Target, a DUF504 domain-containing protein from Thermoprotei: MRKGEIWNLINRIIWSDDKQSYFVIIVDRLEQSRERLISGNEIRKVHSNGLIELIDGGLIPIHRVIEIRYKDKILFTRKKSL

Starting antibody Fv, numbered sequentially along each chain: VH: QVQLVQSGAEVKKPGASVKVSCKASGYTFTRYLDVWVRQAPGQGLEWMGDLGYEKDGKFYSENFKGRVTMTRDTSTSTVYMELSSLRSEDTAVYYCARGRYYYYSFEHWGQGTLVTVSS VL: DIQMTQSPSSLSASVGDRVTITCQASQDIDHELSWYQQKPGKAPKLLIYYYNNLEDGVPSRFSGSGSGQDYTLTISSLQPEDFATYYCLQLHPTSLTFGQGTKLEIK

The predicted pose of the binder on its target:
């Protein structure tokens, strides 16, 4: 289940000692590229209802996540290859 | 205590412009979204557009694109909505609202500004 | 554009009744829906966010449910102060659309 996979990866970030090496890319219609990059150190928690809470008060539905990376390694993606 | 305080009621003639202000105070999150919503007499709520905090992302409803401009003055914590080429059907109460970025749950609303467009 | 069809447009109910209001989206909105209450002469008030989460300070008799295209606001035991117009708002992903509203009148 793709949401469960995202949930597990976000929790991995939250409990990591190396949060700043993780990146979460989301859909954001207000951004020119329609994508926004969120650093792992901006994430406070993920709620059981499927909302990712950011330290600065942001709330992101888990289904808006299109990619998760650790450094340059892709851990999850909905993007077409290449 | 979060407050959104809007400018006062306005009476305009067709063809004029109106600029409504919305001053925020007490809000503690650094990421937020401001929206403008209007309500014609006896009608439902109509979304006009969004103004994002970071990088000034703006997204206007197609029904108002070309006539609406939304701006922010961060030094005064005030957002503005300007609607040009007014028509009688633009008579409405105009609301500003603020919610948490990136999810649009608008927990704070201004008191509304009545704009009356009459010939 | 996503259209939201809210039903019923109006209803009358008695204190203590269970009331159900529905919103149907023209496509899957993946839980990105909120519910608002508006009393005459006042700004809308957030009740429910992200389809089923109760906003702080909102009475527990209000609840939200749904998935995909179909969402429901339920008031489990209607109170006199619940006389108002109710709106859903969809938030997915390119624009915001309000339902047309449901006017709830107390018999």

All structures and outcomes below were computed, and none was confirmed by experiment.

## Round 1: heavy-chain 102, light-chain 96

This round examined heavy-chain Y102R with light-chain L96P. Predicted binding was diminished. The arginine formed a salt bridge with target D28 but gave up the tyrosine's hydrogen bonds to target V27, L59 and R64, apparently a poor trade. The proline, like the leucine, only grazed target R29.

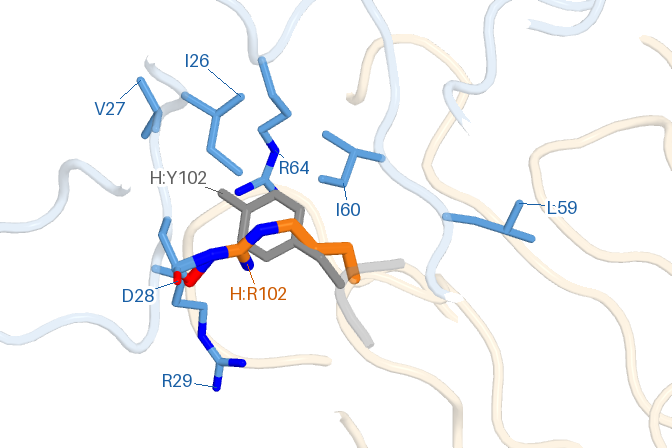
Heavy-chain Y102R (old side chain gray, new orange) with target I26, D28, I60 and R64 (blue). These views use one predicted model apiece and draw its polar contacts as dashes; a bond that most other predictions lack is treated as absent in the text.

## Round 2: heavy-chain 31, light-chain 96

Predicted binding with heavy-chain R31P and light-chain L96I trailed that of the incumbent, still the starting design. Proline removed the salt bridges to target E42 and D56. Leaving that acidic patch without its countercharge probably outweighed the isoleucine's closer contact with target R29.

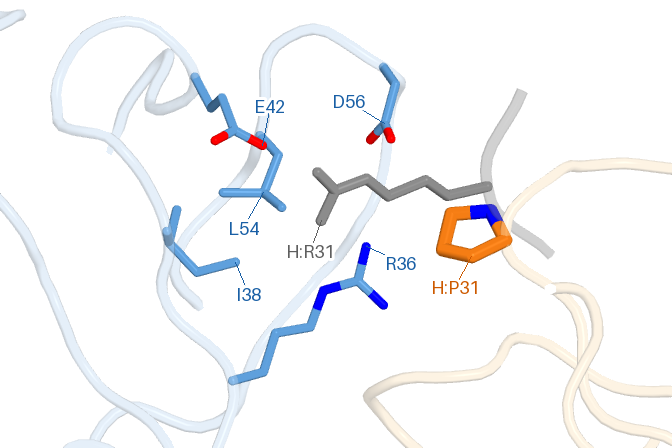
Heavy-chain R31P with target E42 and D56.

## Round 3: heavy-chain 30 and 101

The swaps were heavy-chain T30Y/Y101M. The modelled hold was neither tighter nor looser. Methionine lost hydrogen bonds to target D28 and R36 but met L30 and kept the backbone pairing with L59. The new tyrosine rested against target G57, perhaps compensating. Neither swap was kept.

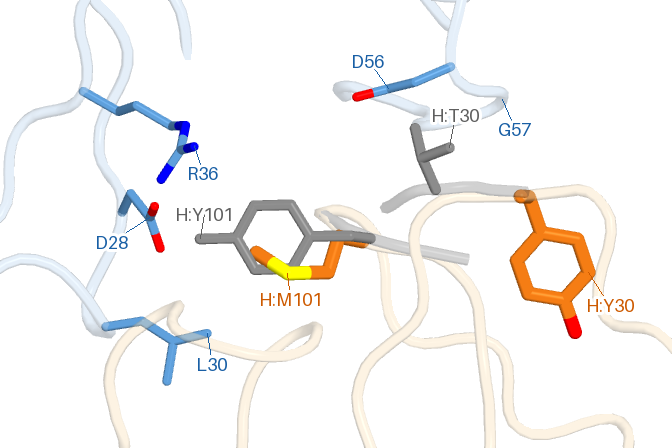
Heavy-chain T30Y/Y101M with target D28, L30, R36 and G57.

## Round 4: heavy-chain 100, light-chain 49

Here heavy-chain R100Y and light-chain Y49N were examined. They diminished predicted binding. The new tyrosine still lay against target L59 but could not replace the arginine's salt bridge to E53 or its hydrogen bond to the G57 backbone. The smaller, polar asparagine lost target L51, so either swap could have contributed.

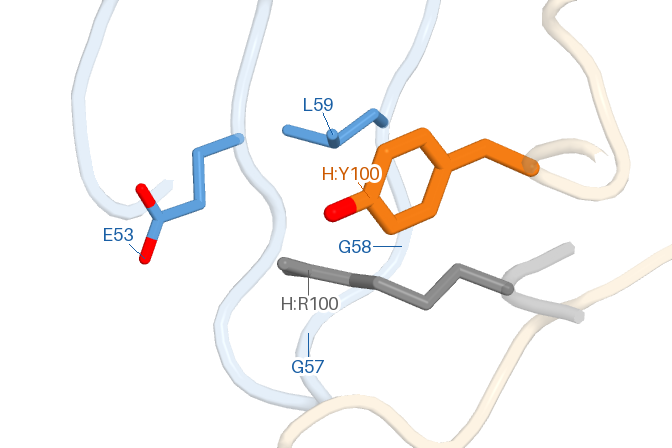
Heavy-chain R100Y with target E53, G57 and L59.

## Round 5: heavy-chain 103, light-chain 91 and 93

Computed binding with heavy-chain Y103L and light-chain L91D/P93S resembled the incumbent's, and the starting design stayed. The new leucine covered hydrophobic target L51, L59 and P61 and preserved the backbone pairing. Light-chain 91 lost its backbone hydrogen bond to target R64, while the serine only brushed target R29.

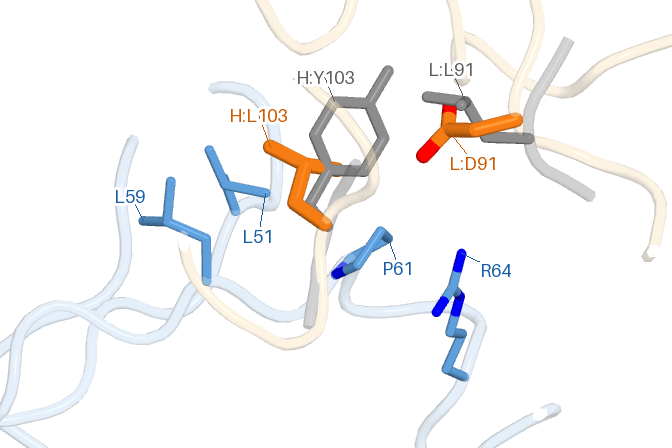
Heavy-chain Y103L and light-chain L91D with target L51, L59, P61 and R64.

## Round 6: heavy-chain 103

The swap was heavy-chain Y103L alone. The predicted hold was tighter, making this the incumbent. In CDR-H3, leucine kept the tyrosine's contacts with target L59 and P61, so the contacts did not explain the gain, though a compact aliphatic group may suit that nonpolar surface. The light-chain pair in round 5 had apparently cancelled the benefit.

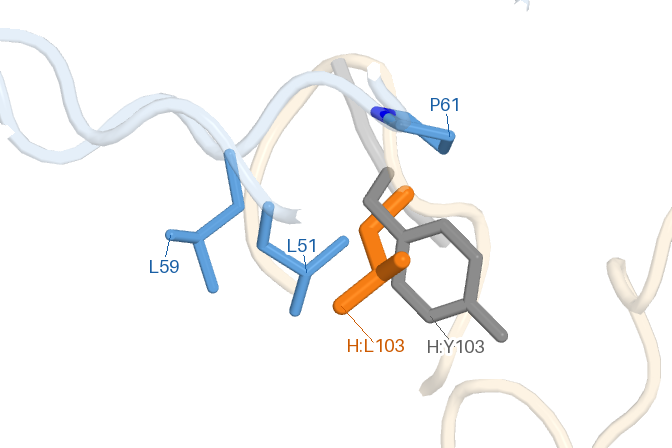
Heavy-chain Y103L with target L51, L59 and P61.

## Round 7: heavy-chain 29, 31 and 52

This round examined heavy-chain F29M/R31K/G52L. Predicted binding was greatly diminished. Lysine stayed against target D56 but lost the arginine's salt bridge and backbone hydrogen bond, suggesting that positive charge alone was insufficient. Methionine found no stable partner, and leucine added bulk against target L30, so the cause was not isolated.

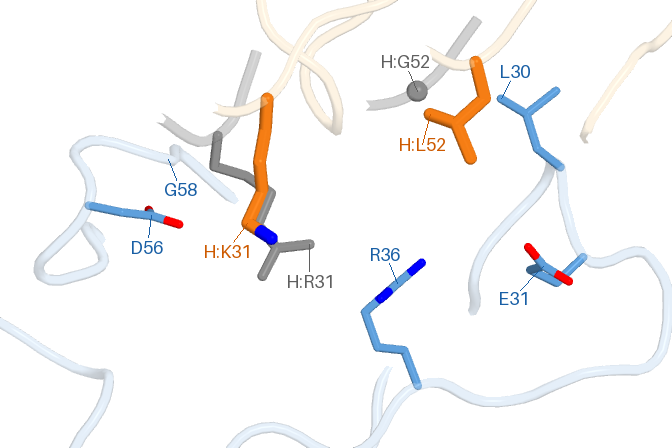
Heavy-chain R31K/G52L with target L30, R36 and D56.

## Round 8: heavy-chain 29, light-chain 92

Modelled binding with heavy-chain F29Y and light-chain H92Y resembled the incumbent's. Heavy-chain 29 went from skimming target D56 to resting on target G57, while light-chain 92 made no lasting contact as either residue. The pair was not carried forward.

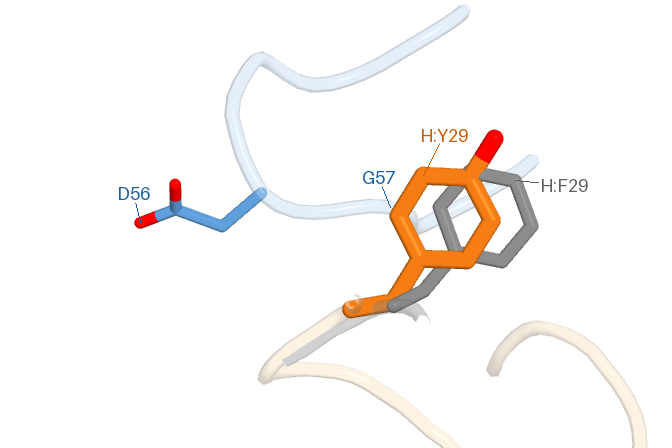
Heavy-chain F29Y with target D56 and G57.

## Round 9: heavy-chain 31 and 50

The swaps were heavy-chain R31Y/D50Q. The predicted hold was far looser. Tyrosine remained against target D56 without a salt bridge, and glutamine gave up the aspartate's bridge to target R29. Losing complementary charges in both CDR-H1 and CDR-H2 plausibly explained the large drop.

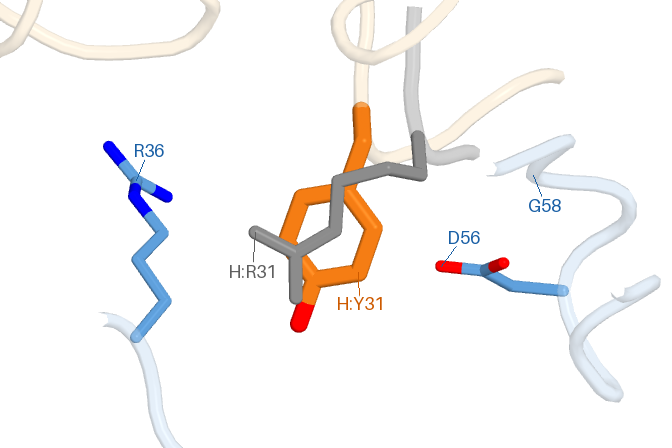
Heavy-chain R31Y with target R36, D56 and G58.

## Round 10: heavy-chain 29, light-chain 32

Here heavy-chain F29Y and light-chain E32D were examined. They enhanced predicted binding, and both joined the incumbent. Tyrosine again rested on target G57. Aspartate kept the glutamate's hydrogen bond to target H63 and salt bridge to R64. Given round 8, the shorter, less flexible acid was the likelier contributor, although it was never tested alone.

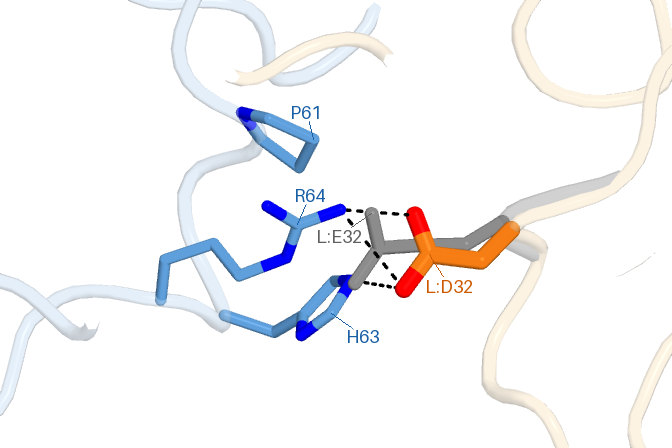
Light-chain E32D with target P61, H63 and R64.

## Round 11: heavy-chain 102 and 103, light-chain 49

Predicted binding with heavy-chain Y102D/L103W and light-chain Y49I trailed the incumbent's by a wide margin. The complex could not be modelled reliably, leaving the new contacts unknown. An acid may have been unwelcome where heavy-chain Y102 had met target I26, D28 and I60, and tryptophan may have crowded target L59 and P61.

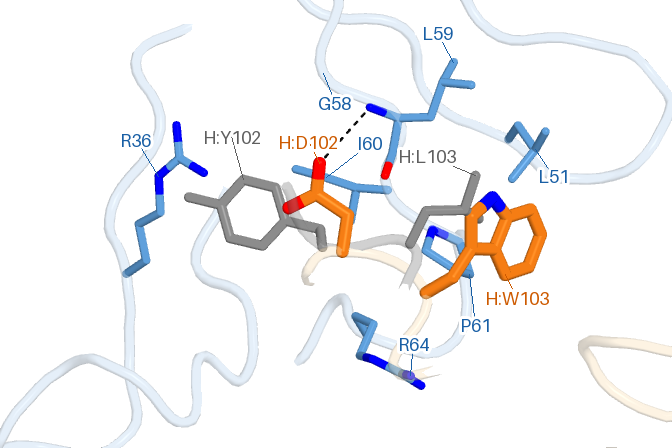
Heavy-chain Y102D/L103W with target L59, I60, P61 and R64.

## Round 12: heavy-chain 102, light-chain 91

The swaps were heavy-chain Y102F and light-chain L91T. The computed hold was about the same, and the incumbent stayed. Phenylalanine kept contact with target I26 and I60 and the backbone hydrogen bond to R64, suggesting the hydroxyl was dispensable. Threonine lost the leucine's contact with target R29.

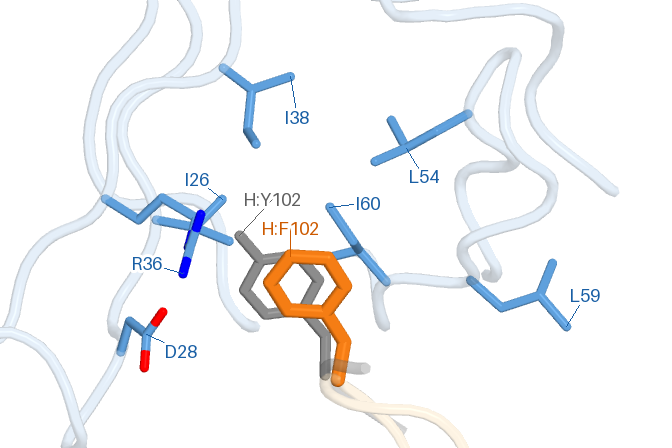
Heavy-chain Y102F with target I26, D28, R36 and I60.

## Round 13: heavy-chain 33, light-chain 30 and 32

This round examined heavy-chain L33S with light-chain D30Y/D32V. Predicted binding was diminished. Removing the CDR-L1 acids erased salt bridges to target K3 and R64 and hydrogen bonds to H63. Valine's new contact with target P61 probably could not repay that loss. The serine gave up only marginal contacts.

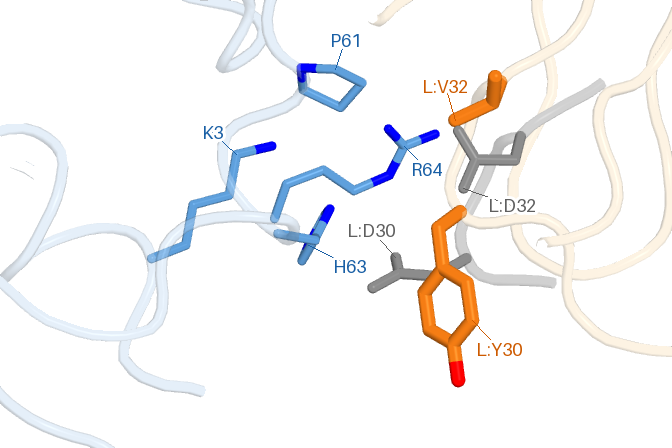
Light-chain D30Y/D32V with target K3, P61, H63 and R64.

## Round 14: heavy-chain 102, light-chain 91 and 93

Predicted binding with heavy-chain Y102F and light-chain L91T/P93E surpassed the incumbent's, and all three swaps were adopted. Phenylalanine added target L54 to the tyrosine's neighbours I26, D28 and I60. The threonine and glutamate gained backbone hydrogen bonds with target R64 and R29, respectively. Only light-chain P93E separated this variant from round 12, so it made the difference in this background. It formed no salt bridge, and removing proline may instead have freed the CDR-L3 backbone.

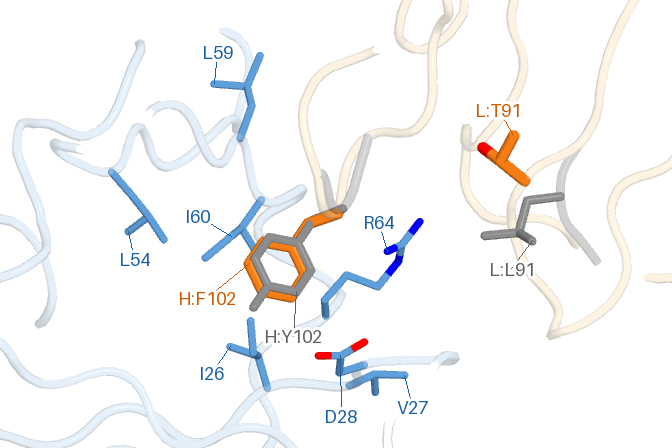
Heavy-chain Y102F and light-chain L91T with target I26, L54, I60 and R64.

## Round 15: heavy-chain 100 and 101, light-chain 53

The swaps were heavy-chain R100S/Y101L and light-chain N53T. The modelled hold was much looser. Serine lost the arginine's grip on target E53, G57 and L59, and leucine lost the tyrosine's hydrogen bonds to target D28 and L59. Threonine preserved the bond to target N49, pointing to CDR-H3 as the likely cause.

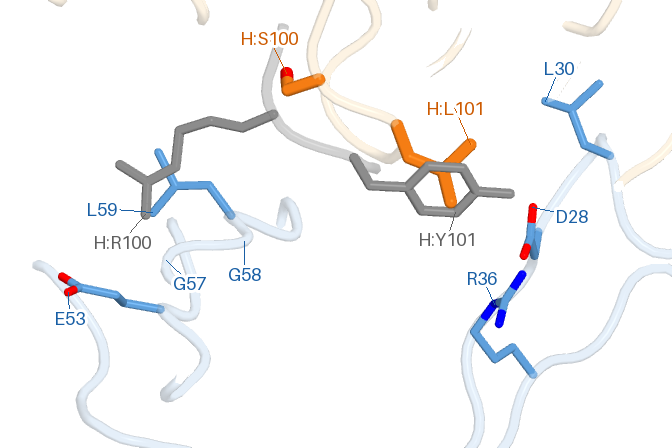
Heavy-chain R100S/Y101L with target D28, E53, G57 and L59.

## Round 16: heavy-chain 53 and 104, light-chain 49

Here heavy-chain Y53V/Y104E and light-chain Y49N were examined. They diminished computed binding. Glutamate added a salt bridge to target R29, but valine lost the hydrogen bond to target R36, and asparagine scarcely reached target L51. The new charge pair was apparently too little compensation.

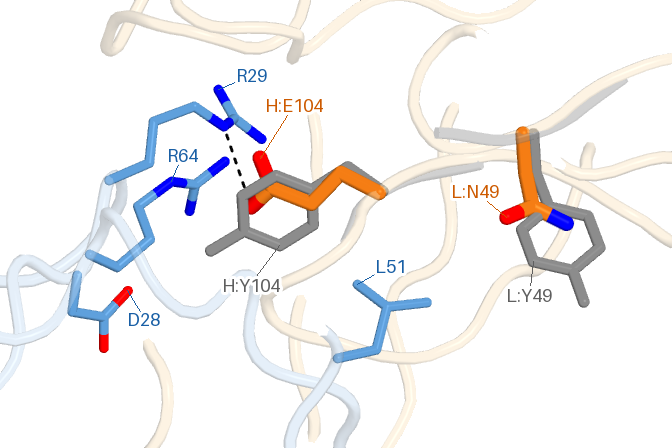
Heavy-chain Y104E and light-chain Y49N with target R29 and L51.

## Round 17: heavy-chain 53

Predicted binding by the heavy-chain Y53P variant trailed the incumbent's. The hydrogen bond to target R36 disappeared, as it had with valine, and no other contact changed. That suggested the bond mattered, although proline might also have strained CDR-H2.

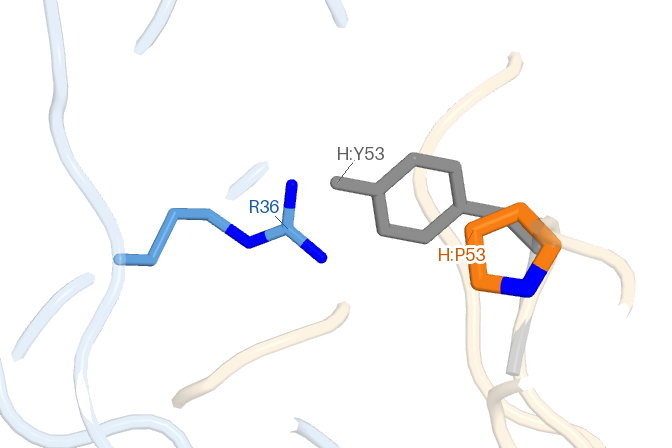
Heavy-chain Y53P with target R36.

## Round 18: heavy-chain 57 and 100, light-chain 49

The swaps were heavy-chain G57F/R100M and light-chain Y49V. The predicted hold was far looser. Methionine retained the arginine's contact with target L59 but not its polar bonds to target E53 and G57. Valine lost target L51. These losses probably outweighed phenylalanine's new contacts with target R34 and R36.

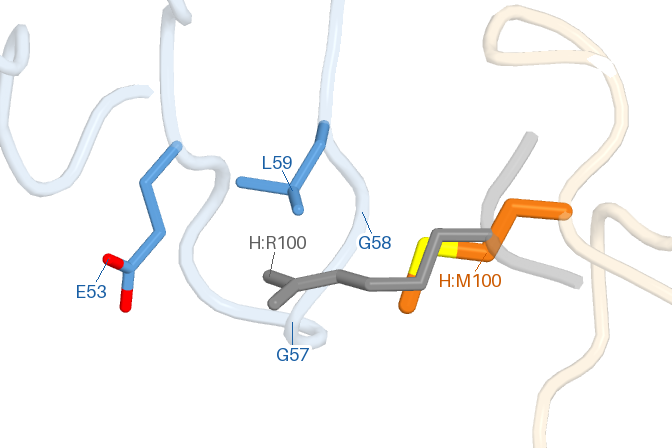
Heavy-chain R100M with target E53, G57 and L59.

## The final design and what the target wants

The best design came from round 14, carrying heavy-chain F29Y/Y102F/Y103L and light-chain E32D/L91T/P93E. Its interface was confidently modelled, and its predicted binding far surpassed the starting design's.

Final sequence: VH: QVQLVQSGAEVKKPGASVKVSCKASGYTYTRYLDVWVRQAPGQGLEWMGDLGYEKDGKFYSENFKGRVTMTRDTSTSTVYMELSSLRSEDTAVYYCARGRYFLYSFEHWGQGTLVTVSS VL: DIQMTQSPSSLSASVGDRVTITCQASQDIDHDLSWYQQKPGKAPKLLIYYYNNLEDGVPSRFSGSGSGQDYTLTISSLQPEDFATYYCLQTHETSLTFGQGTKLEIK

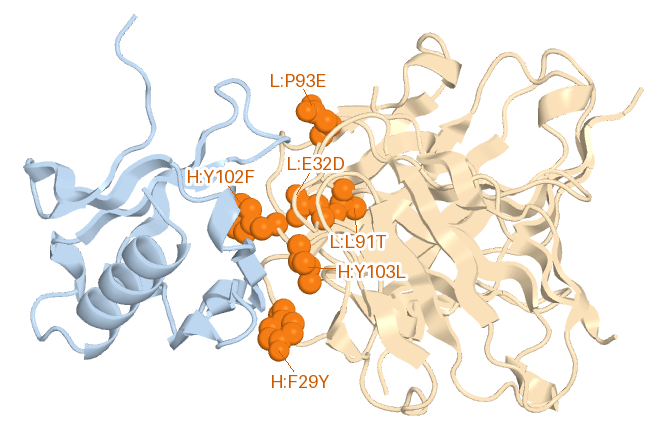
The final complex, with the target pale blue, the binder pale orange and side chains differing from the start as orange spheres.

The predictions favored a CDR-H3 paired backbone to backbone with the target strand at L59. On the heavy chain, that meant arginine at 100 for target E53, an aromatic ring at 102 for target I26 and I60, and leucine at 103. Tyrosine suited heavy-chain 101, though methionine was tolerated in one combination.

Around this core, they favored complementary charges: heavy-chain R31 for target E42 and D56, heavy-chain D50 for target R29, and light-chain D30 and D32 for target K3, H63 and R64. They also favored tyrosines at heavy-chain 53 and light-chain framework position 49, facing target R36 and L51, and glutamate over proline at light-chain 93.

The changes to avoid, judged mostly from combined swaps, were replacing heavy-chain R31 or R100, neutralizing those aspartates, putting a charge at heavy-chain 102, and shrinking heavy-chain Y53 or light-chain Y49.